A nanobody against a Flavobacteriaceae HPt domain-containing protein

The starting design is a nanobody (VHH) that sits over a short loop and the neighboring helices of its target, an HPt domain-containing protein from Flavobacteriaceae. Every structure and binding effect described here comes from computation, not measurement.

Target sequence: MKMINIFNFSSVKKDERLKKADISKLKEDCLADKEYMNEIVALLNENIEEFYETTAISIKAKERFSISRAAHKVRNGLEMVKANSLLDYLDMIQKECQHLNTYDNISNLISGFKNEYIAVLNEIRKQINELDA

Starting nanobody: QGQLVESGGGLVQPGGSLRLSCADAGSLFSINLLAWYRQAPGKERELVARINTAGTTYYADFVKGRFTISRDNAKSTLYLQMNSLKPEDTAMYYCARSVVISNSARAYWGQGTRVTVSA

Here is the predicted structure of the unmutated complex.
């Protein structure tokens, strides 16, 4: 199973499968209007900033269920743009909240999420800018 | 919530004209982003024309100059005037609307009206 994925990494056409985001659903739901798509991405970004603020407060307060709820809240927006790496980070954060030993693991996962989000957001904006219409 | 209902399709000769209508039985028509799409057999659905709430229009490159999109907010109806029709315009034509729900957009589609352009 994983060996099949190794062979797929060498294919030229699988660059679309390895993209950090895919705006095809966003484009369909926004009727391919770039300004409208950018408005929806701005709402996503606001929700991600709120996620950062909530988790920072909840880590200080040792409120693991608030962290898990915050992660759940941003999932749908990330699914809309098929940001699978960020969804994996959210899965790991929520799993860590269930079996919590220390908040350092959650802080590290959120730091990883932040770094990955920069790349994902750049990819989303690049794909929107590349649309003809 | 309402259903989008297209009408006005049919068989027409090359060079002919058709006017498609899309009635929206729901509320809030005037605040929707609206569009016409088409899908030929075996092909992917593609944007034909779009009109926003301010009346600003966009046309795909293949239809500029031949088709005109318009909306009548009083009648809750979207139109597509199609002139100088070509055989490659043969397709199922769909109207669509997009609404913001919470922090995302959702497109809604009609069932379509068939346009056939042949001698």
């Amino acid at each position: 199973m994983k060996m099949i994925n190794i062979f797929n990494f060498s294919s030229v056409k699988k660059d679309e499968r390895l993209k950090k985001a895919d705006i095809s659903k966003l484009k369909e739901d926004c009727l391919a209007d770039k300004e409208y798509m950018n408005e929806i991405v701005a709402l996503l970004n606001e929700n991600i900033e709120e996620f950062y603020e909530t988790t920072a407060i909840s880590i200080k307060a040792k409120e693991r269920f608030s962290i898990s709820r915050a992660a759940h809240k941003v999932r749908n927006g990330l699914e809309m743009v098929k940001a699978n790496s960020l969804l994996d980070y959210l899965d790991m954060i929520q799993k860590e909240c269930q079996h919590l030993n220390t908040y350092d693991n959650i802080s590290n996962l959120i730091s990883g999420f932040k770094n990955e989000y920069i790349a994902v957001l750049n990819e989303i904006r690049k794909q929107i800018n590349e649309l003809d219409a | 919530q309402g259903q989008l209902v297209e009408s006005g399709g049919g068989l027409v000769q090359p060079g002919g004209s058709l006017r498609l209508s899309c009635a929206d039985a729901g509320s809030l028509f005037s605040i929707n982003l609206l569009a016409w799409y088409r899908q030929a057999p075996g092909k992917e659905r593609e944007l034909v024309a779009r009109i926003n709430t301010a009346g600003t229009t966009y046309y795909a490159d293949f239809v500029k100059g031949r088709f005109t999109i318009s909306r009548d907010n009083a009648k809750s109806t979207l139109y597509l005037q199609m002139n100088s029709l070509k055989p490659e315009d043969t397709a199922m034509y769909y109207c669509a609307r997009s609404v913001v729900i919470s922090n995302s957009a959702r497109a809604y589609w009609g069932q379509g009206t068939r346009v056939t352009v042949s001698a």

Numbering is sequential along each chain and follows no antibody scheme. The nanobody gathers L33, A35, Y37, R50, A96 and S98 around L31 of the target loop, and R50 also forms a salt bridge with target D33. CDR3 extends across the helices to target D29, Y36, I40, N47 and M80. Each variant is made from the best design so far, the incumbent, and compared with it. All replacements are in the nanobody.

The first variant, A105N, changes a CDR3 alanine that rests against target D29 and I40. The result is a large predicted loss, and the model finds no reliable placement for the nanobody. Asparagine probably brings a polar amide beside the isoleucine without finding hydrogen bonds to repay the water it sheds.

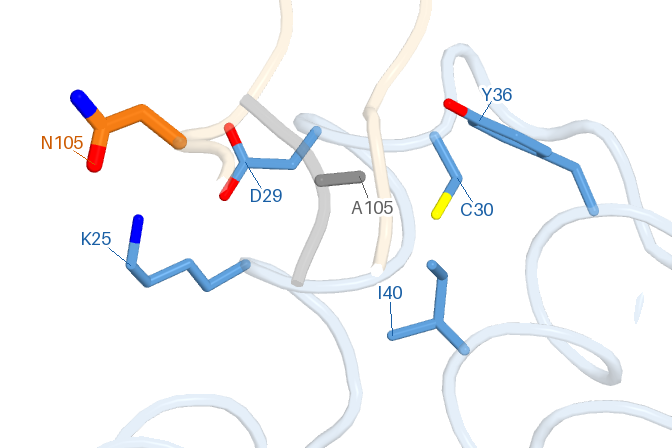
A105N laid onto the earlier pose, with the old side chain gray, the new one orange, and target K25, D29, C30, Y36 and I40 blue. Each close-up shows one of several predicted models, with close polar atoms joined by dashes; the text goes by what most predictions agree on, which may be fewer bonds.

In CDR1, L33Y replaces a leucine that touches target L31, D33 and Y36. This variant ranks far lower. Its binding geometry is uncertain, but a reasonable inference is that the long, rigid tyrosine cannot fit where leucine lies between loop and helix.

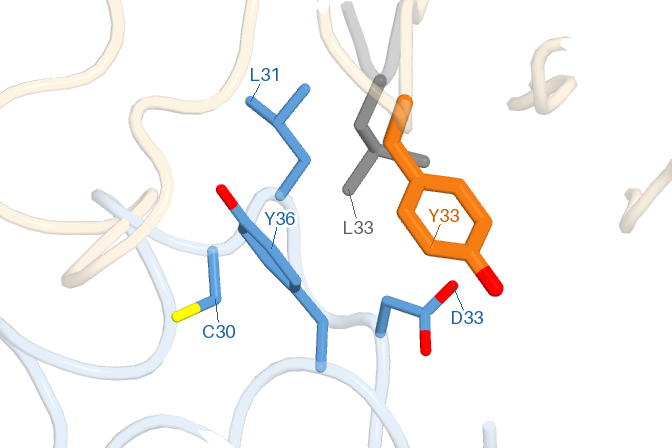
L33Y superimposed on the earlier pose, with target C30, L31, D33 and Y36.

S104L alters a CDR3 serine in contact with target M80. The replacement is computed to be favorable. Leucine keeps that contact and also reaches target N76, likely covering more of the nonpolar methionine than a small hydroxyl side chain can. The S104L variant becomes the incumbent.

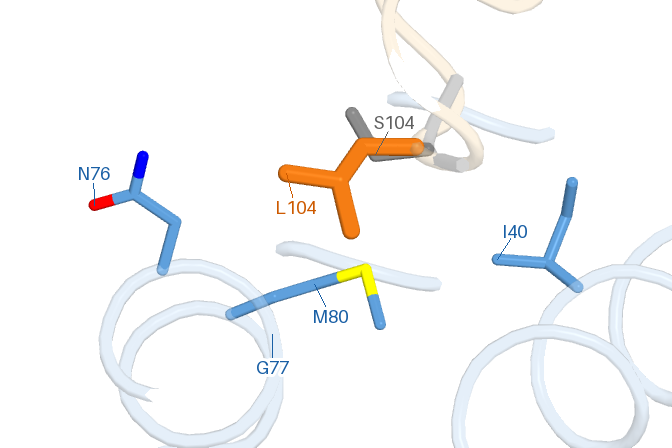
S104L beside target I40, N76, G77 and M80.

Y58M exchanges the CDR2 tyrosine that leans on A133, the target's C-terminal residue. By the model, the variant is much less likely to bind, and no dependable complex emerges. Flexible methionine may fail to supply the local support that the ring provides.

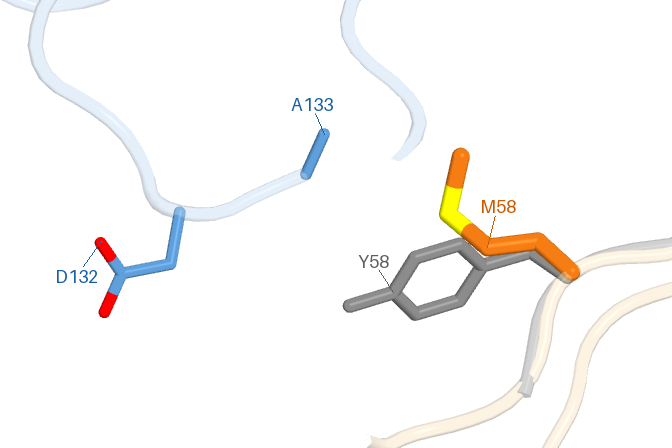
Y58M laid onto the earlier pose, near target D132 and A133.

R50K replaces the CDR2 arginine that lies against target L31 and D33, hydrogen bonding to the backbone of the former and forming a salt bridge with the latter. The predicted loss is large, with no trustworthy pose. Lysine keeps the charge, so the site seems to need arginine's broad guanidinium group, which can engage a carbonyl and a carboxylate together.

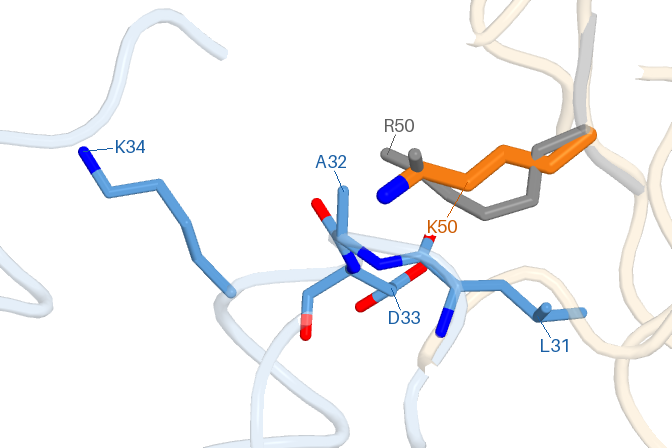
R50K superimposed on the earlier pose, with target L31, A32, D33 and K34.

Y58T puts threonine in place of the tyrosine touching target A133. It ranks about level with the incumbent, which is retained. Threonine makes no consistent target contact. Elsewhere, nanobody Y37 leaves target L31, and target Y36 loses its contact with V100 and a hydrogen bond that S98 makes in the incumbent. The contacts do not explain why threonine is tolerated when methionine is not, but touching A133 appears dispensable.

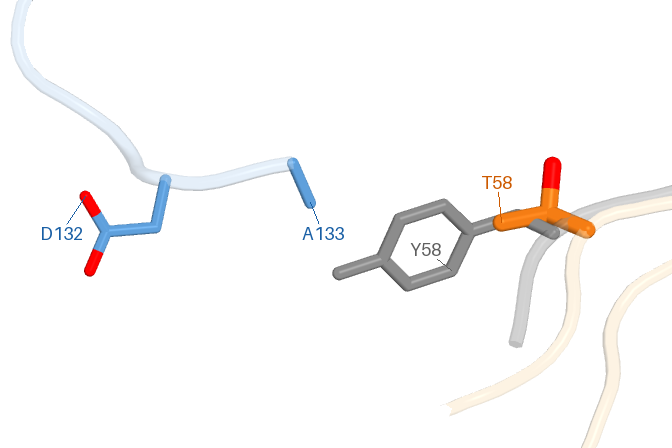
Y58T with target D132 and A133.

A105P changes the CDR3 alanine, which in the incumbent meets target D29, Y36 and I40. This brings a predicted gain. Proline keeps D29 and I40, gives up Y36, and adds target C30 and M80. Its compact nonpolar ring plausibly fills the space between the helices while stiffening CDR3. A105P is carried forward with S104L.

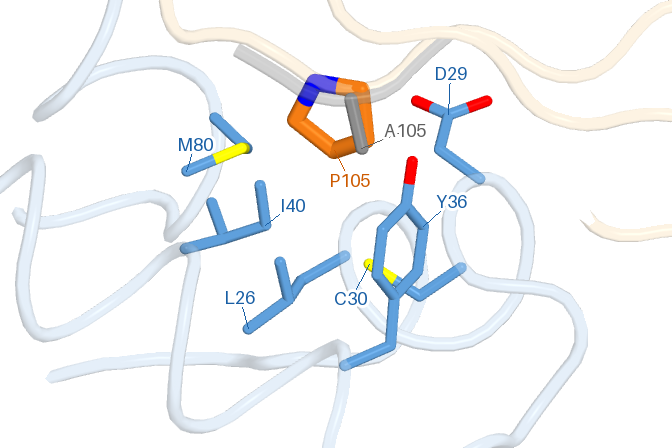
A105P among target L26, D29, C30, Y36, I40 and M80.

At the base of CDR3, A96V enlarges an alanine that touches target L31. The change is computed to be roughly neutral, and alanine stays. Valine still meets L31, but nanobody W109 no longer does, and the hydrogen bonds from S98 to target Y36 and from the A107 backbone to target D29 disappear. The added bulk seems to rearrange the packing without improving it.

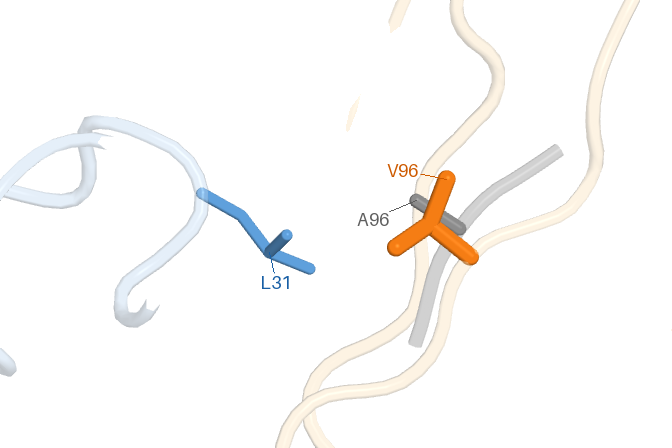
A96V next to target L31.

R50H substitutes histidine for the arginine that links the target's L31 backbone and D33 side chain. The variant ranks lower. Histidine touches D33 but makes neither the salt bridge nor the hydrogen bond. A salt bridge from nanobody R45 to target E28 also goes, as does the A107 backbone bond to target D29. Shorter and mostly uncharged, histidine is probably another incomplete stand-in for the guanidinium group.

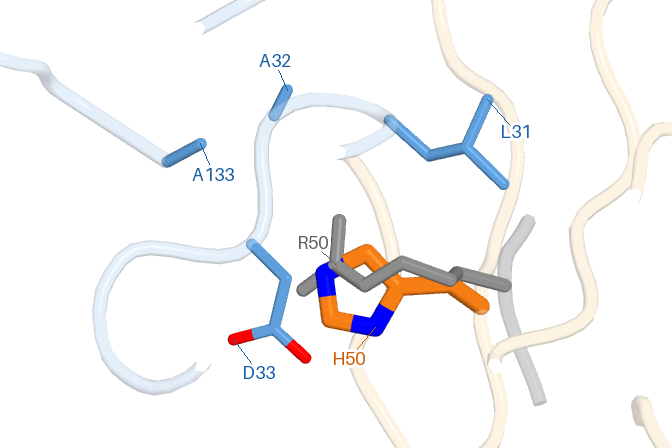
R50H with target L31, A32, D33 and A133.

A35E introduces glutamate at a CDR1 alanine adjoining target L31. It is computed to be strongly unfavorable, and the model cannot settle on a bound arrangement. The likely difficulty is burying a larger, charged side chain against a leucine.

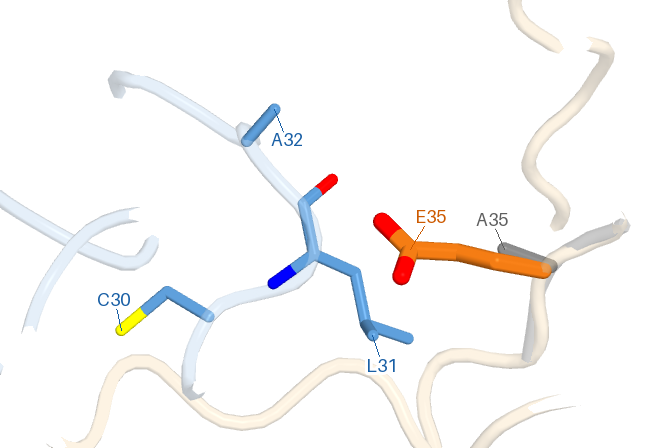
A35E laid onto the earlier pose, with target C30, L31 and A32.

P105W replaces the proline lying among target D29, C30, I40 and M80. This variant ranks far below the incumbent and has no credible pose. The indole is presumably too large for the space, and any backbone restraint from proline is lost as well.

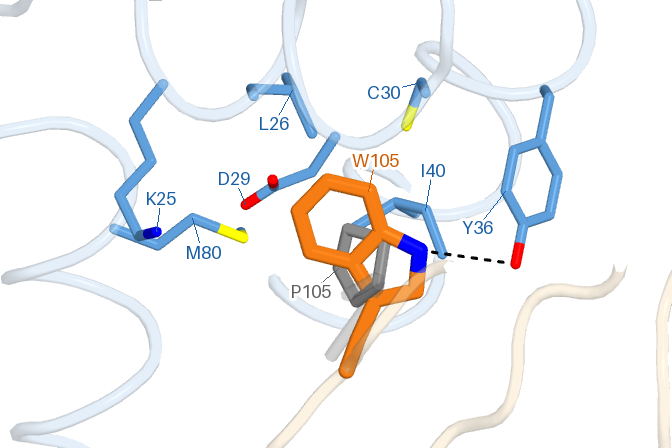
P105W with target K25, L26, D29, C30, Y36, I40 and M80.

S98R changes a CDR3 serine that touches target L31 and Y36 and hydrogen bonds to both Y36 and the D29 backbone. A large predicted loss follows, leaving the new contacts undetermined. Serine makes its bonds at close range, and arginine probably has no room to lie in the same place.

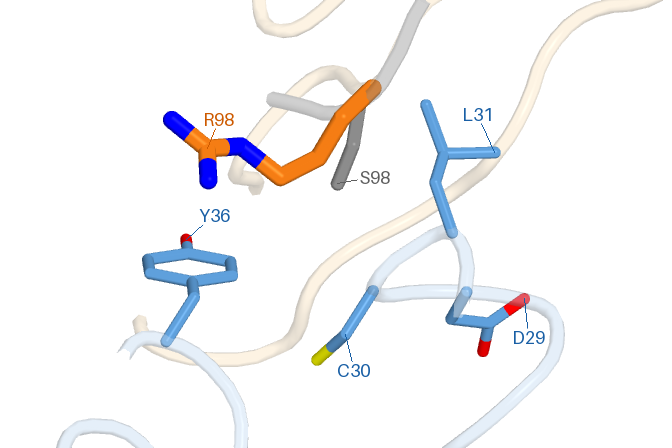
S98R with target D29, C30, L31 and Y36.

L34V shortens a CDR1 leucine that only grazes target L31. By the model, this variant is more likely to bind. Valine has just as little direct contact, but nanobody L33 now reaches target C30 and T53 meets target Y36. Meanwhile, A35 parts from target L31, R45 loses its salt bridge to target E28, and S98 loses its bond to Y36. The effect is probably indirect, perhaps a shift in how the nanobody's core supports its loops. L34V joins S104L and A105P in the incumbent.

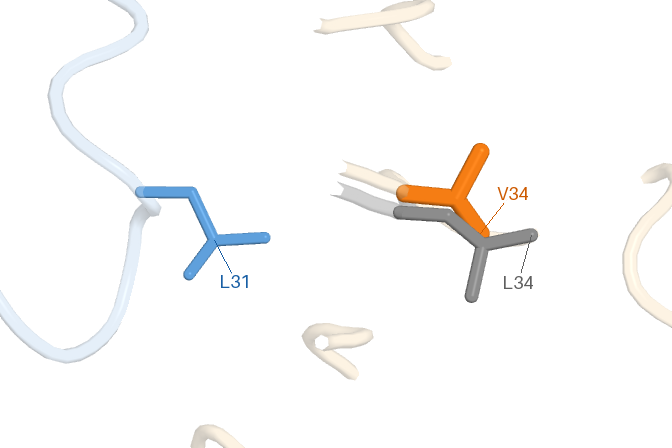
L34V with target L31.

P105F places phenylalanine at the proline that contacts target D29, C30, I40 and M80. The replacement is computed to be highly unfavorable, with no convincing placement on the target. Together with the tryptophan result, this suggests a size limit that nonpolar character cannot overcome.

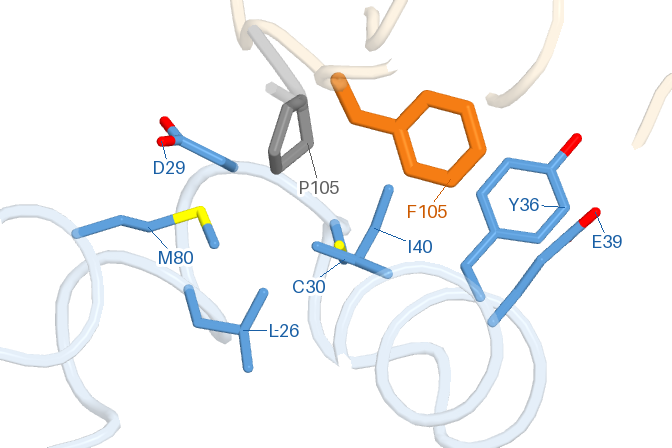
P105F with target L26, D29, C30, Y36, E39, I40 and M80.

Y58R swaps the tyrosine beside target A133 for arginine. The outcome is a predicted loss. Arginine still touches A133 and nanobody S98 regains its bond to target Y36, but R50 no longer presses against target L31 and A107 loses its backbone bond to target D29. A second positive charge near R50 may unsettle the grip on the target loop.

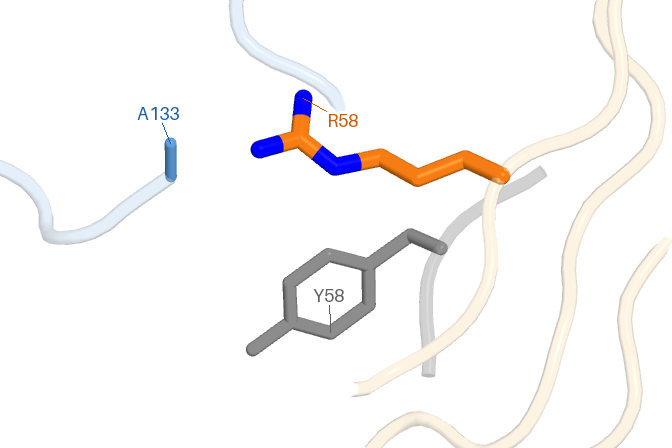
Y58R beside target A133.

Y58S trades the same tyrosine, with its contact to target A133, for serine. The variant ranks lower. Serine finds no lasting partner on the target, nanobody L33 leaves target C30, and the A107 backbone bond to target D29 is again lost. Tyrosine and threonine both suit beta strands especially well, so position 58 may matter through the nanobody's own structure, although the contacts cannot establish this.

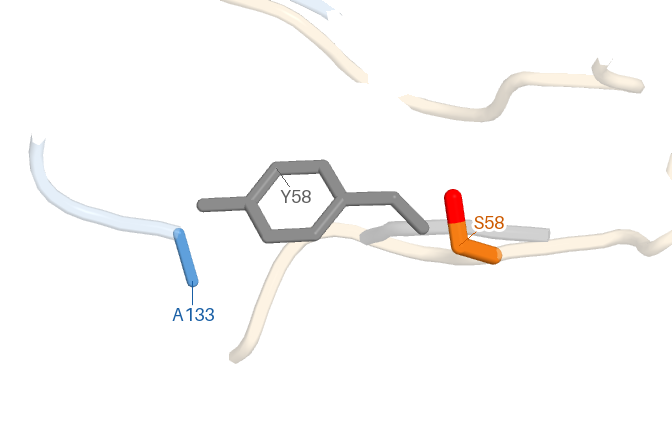
Y58S with target A133.

The best design of the series carries L34V, S104L and A105P. It ranks far higher than the start, and its predicted interface is moderately confident. In this complex, nanobody N52 also touches target D33 and hydrogen bonds to target E35.

Final nanobody: QGQLVESGGGLVQPGGSLRLSCADAGSLFSINLVAWYRQAPGKERELVARINTAGTTYYADFVKGRFTISRDNAKSTLYLQMNSLKPEDTAMYYCARSVVISNLPRAYWGQGTRVTVSA

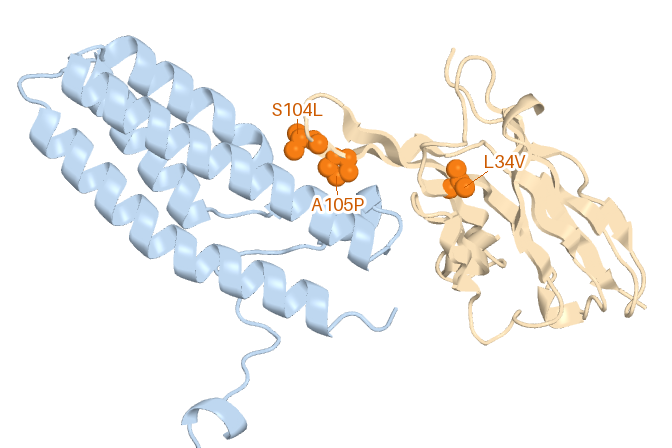
The final complex, with the target pale blue, the nanobody pale orange, and the side chains changed by L34V, S104L and A105P as orange spheres.

The predictions favor a binder that encloses target L31 with nonpolar side chains, here L33, A96 and W109, and secures the surrounding polar groups at close range. That means arginine at nanobody position 50 for target D33 and the L31 backbone, and a small serine at 98 that joins the A107 backbone in bonding to target D29. Over the helical surface around target I40 and M80, they favor leucine at 104 and compact proline at 105. Valine is preferred to leucine at 34, just behind the interface, and tyrosine or threonine serves at 58.

They disfavor tyrosine at nanobody position 33, aromatic rings or asparagine at 105, and long charged residues at 35 or 98. Lysine and histidine do not substitute for arginine at 50, nor do methionine, arginine or serine for tyrosine at 58. By the model, this target rewards modest nonpolar additions over its helices and leaves little room for extra bulk around its loop.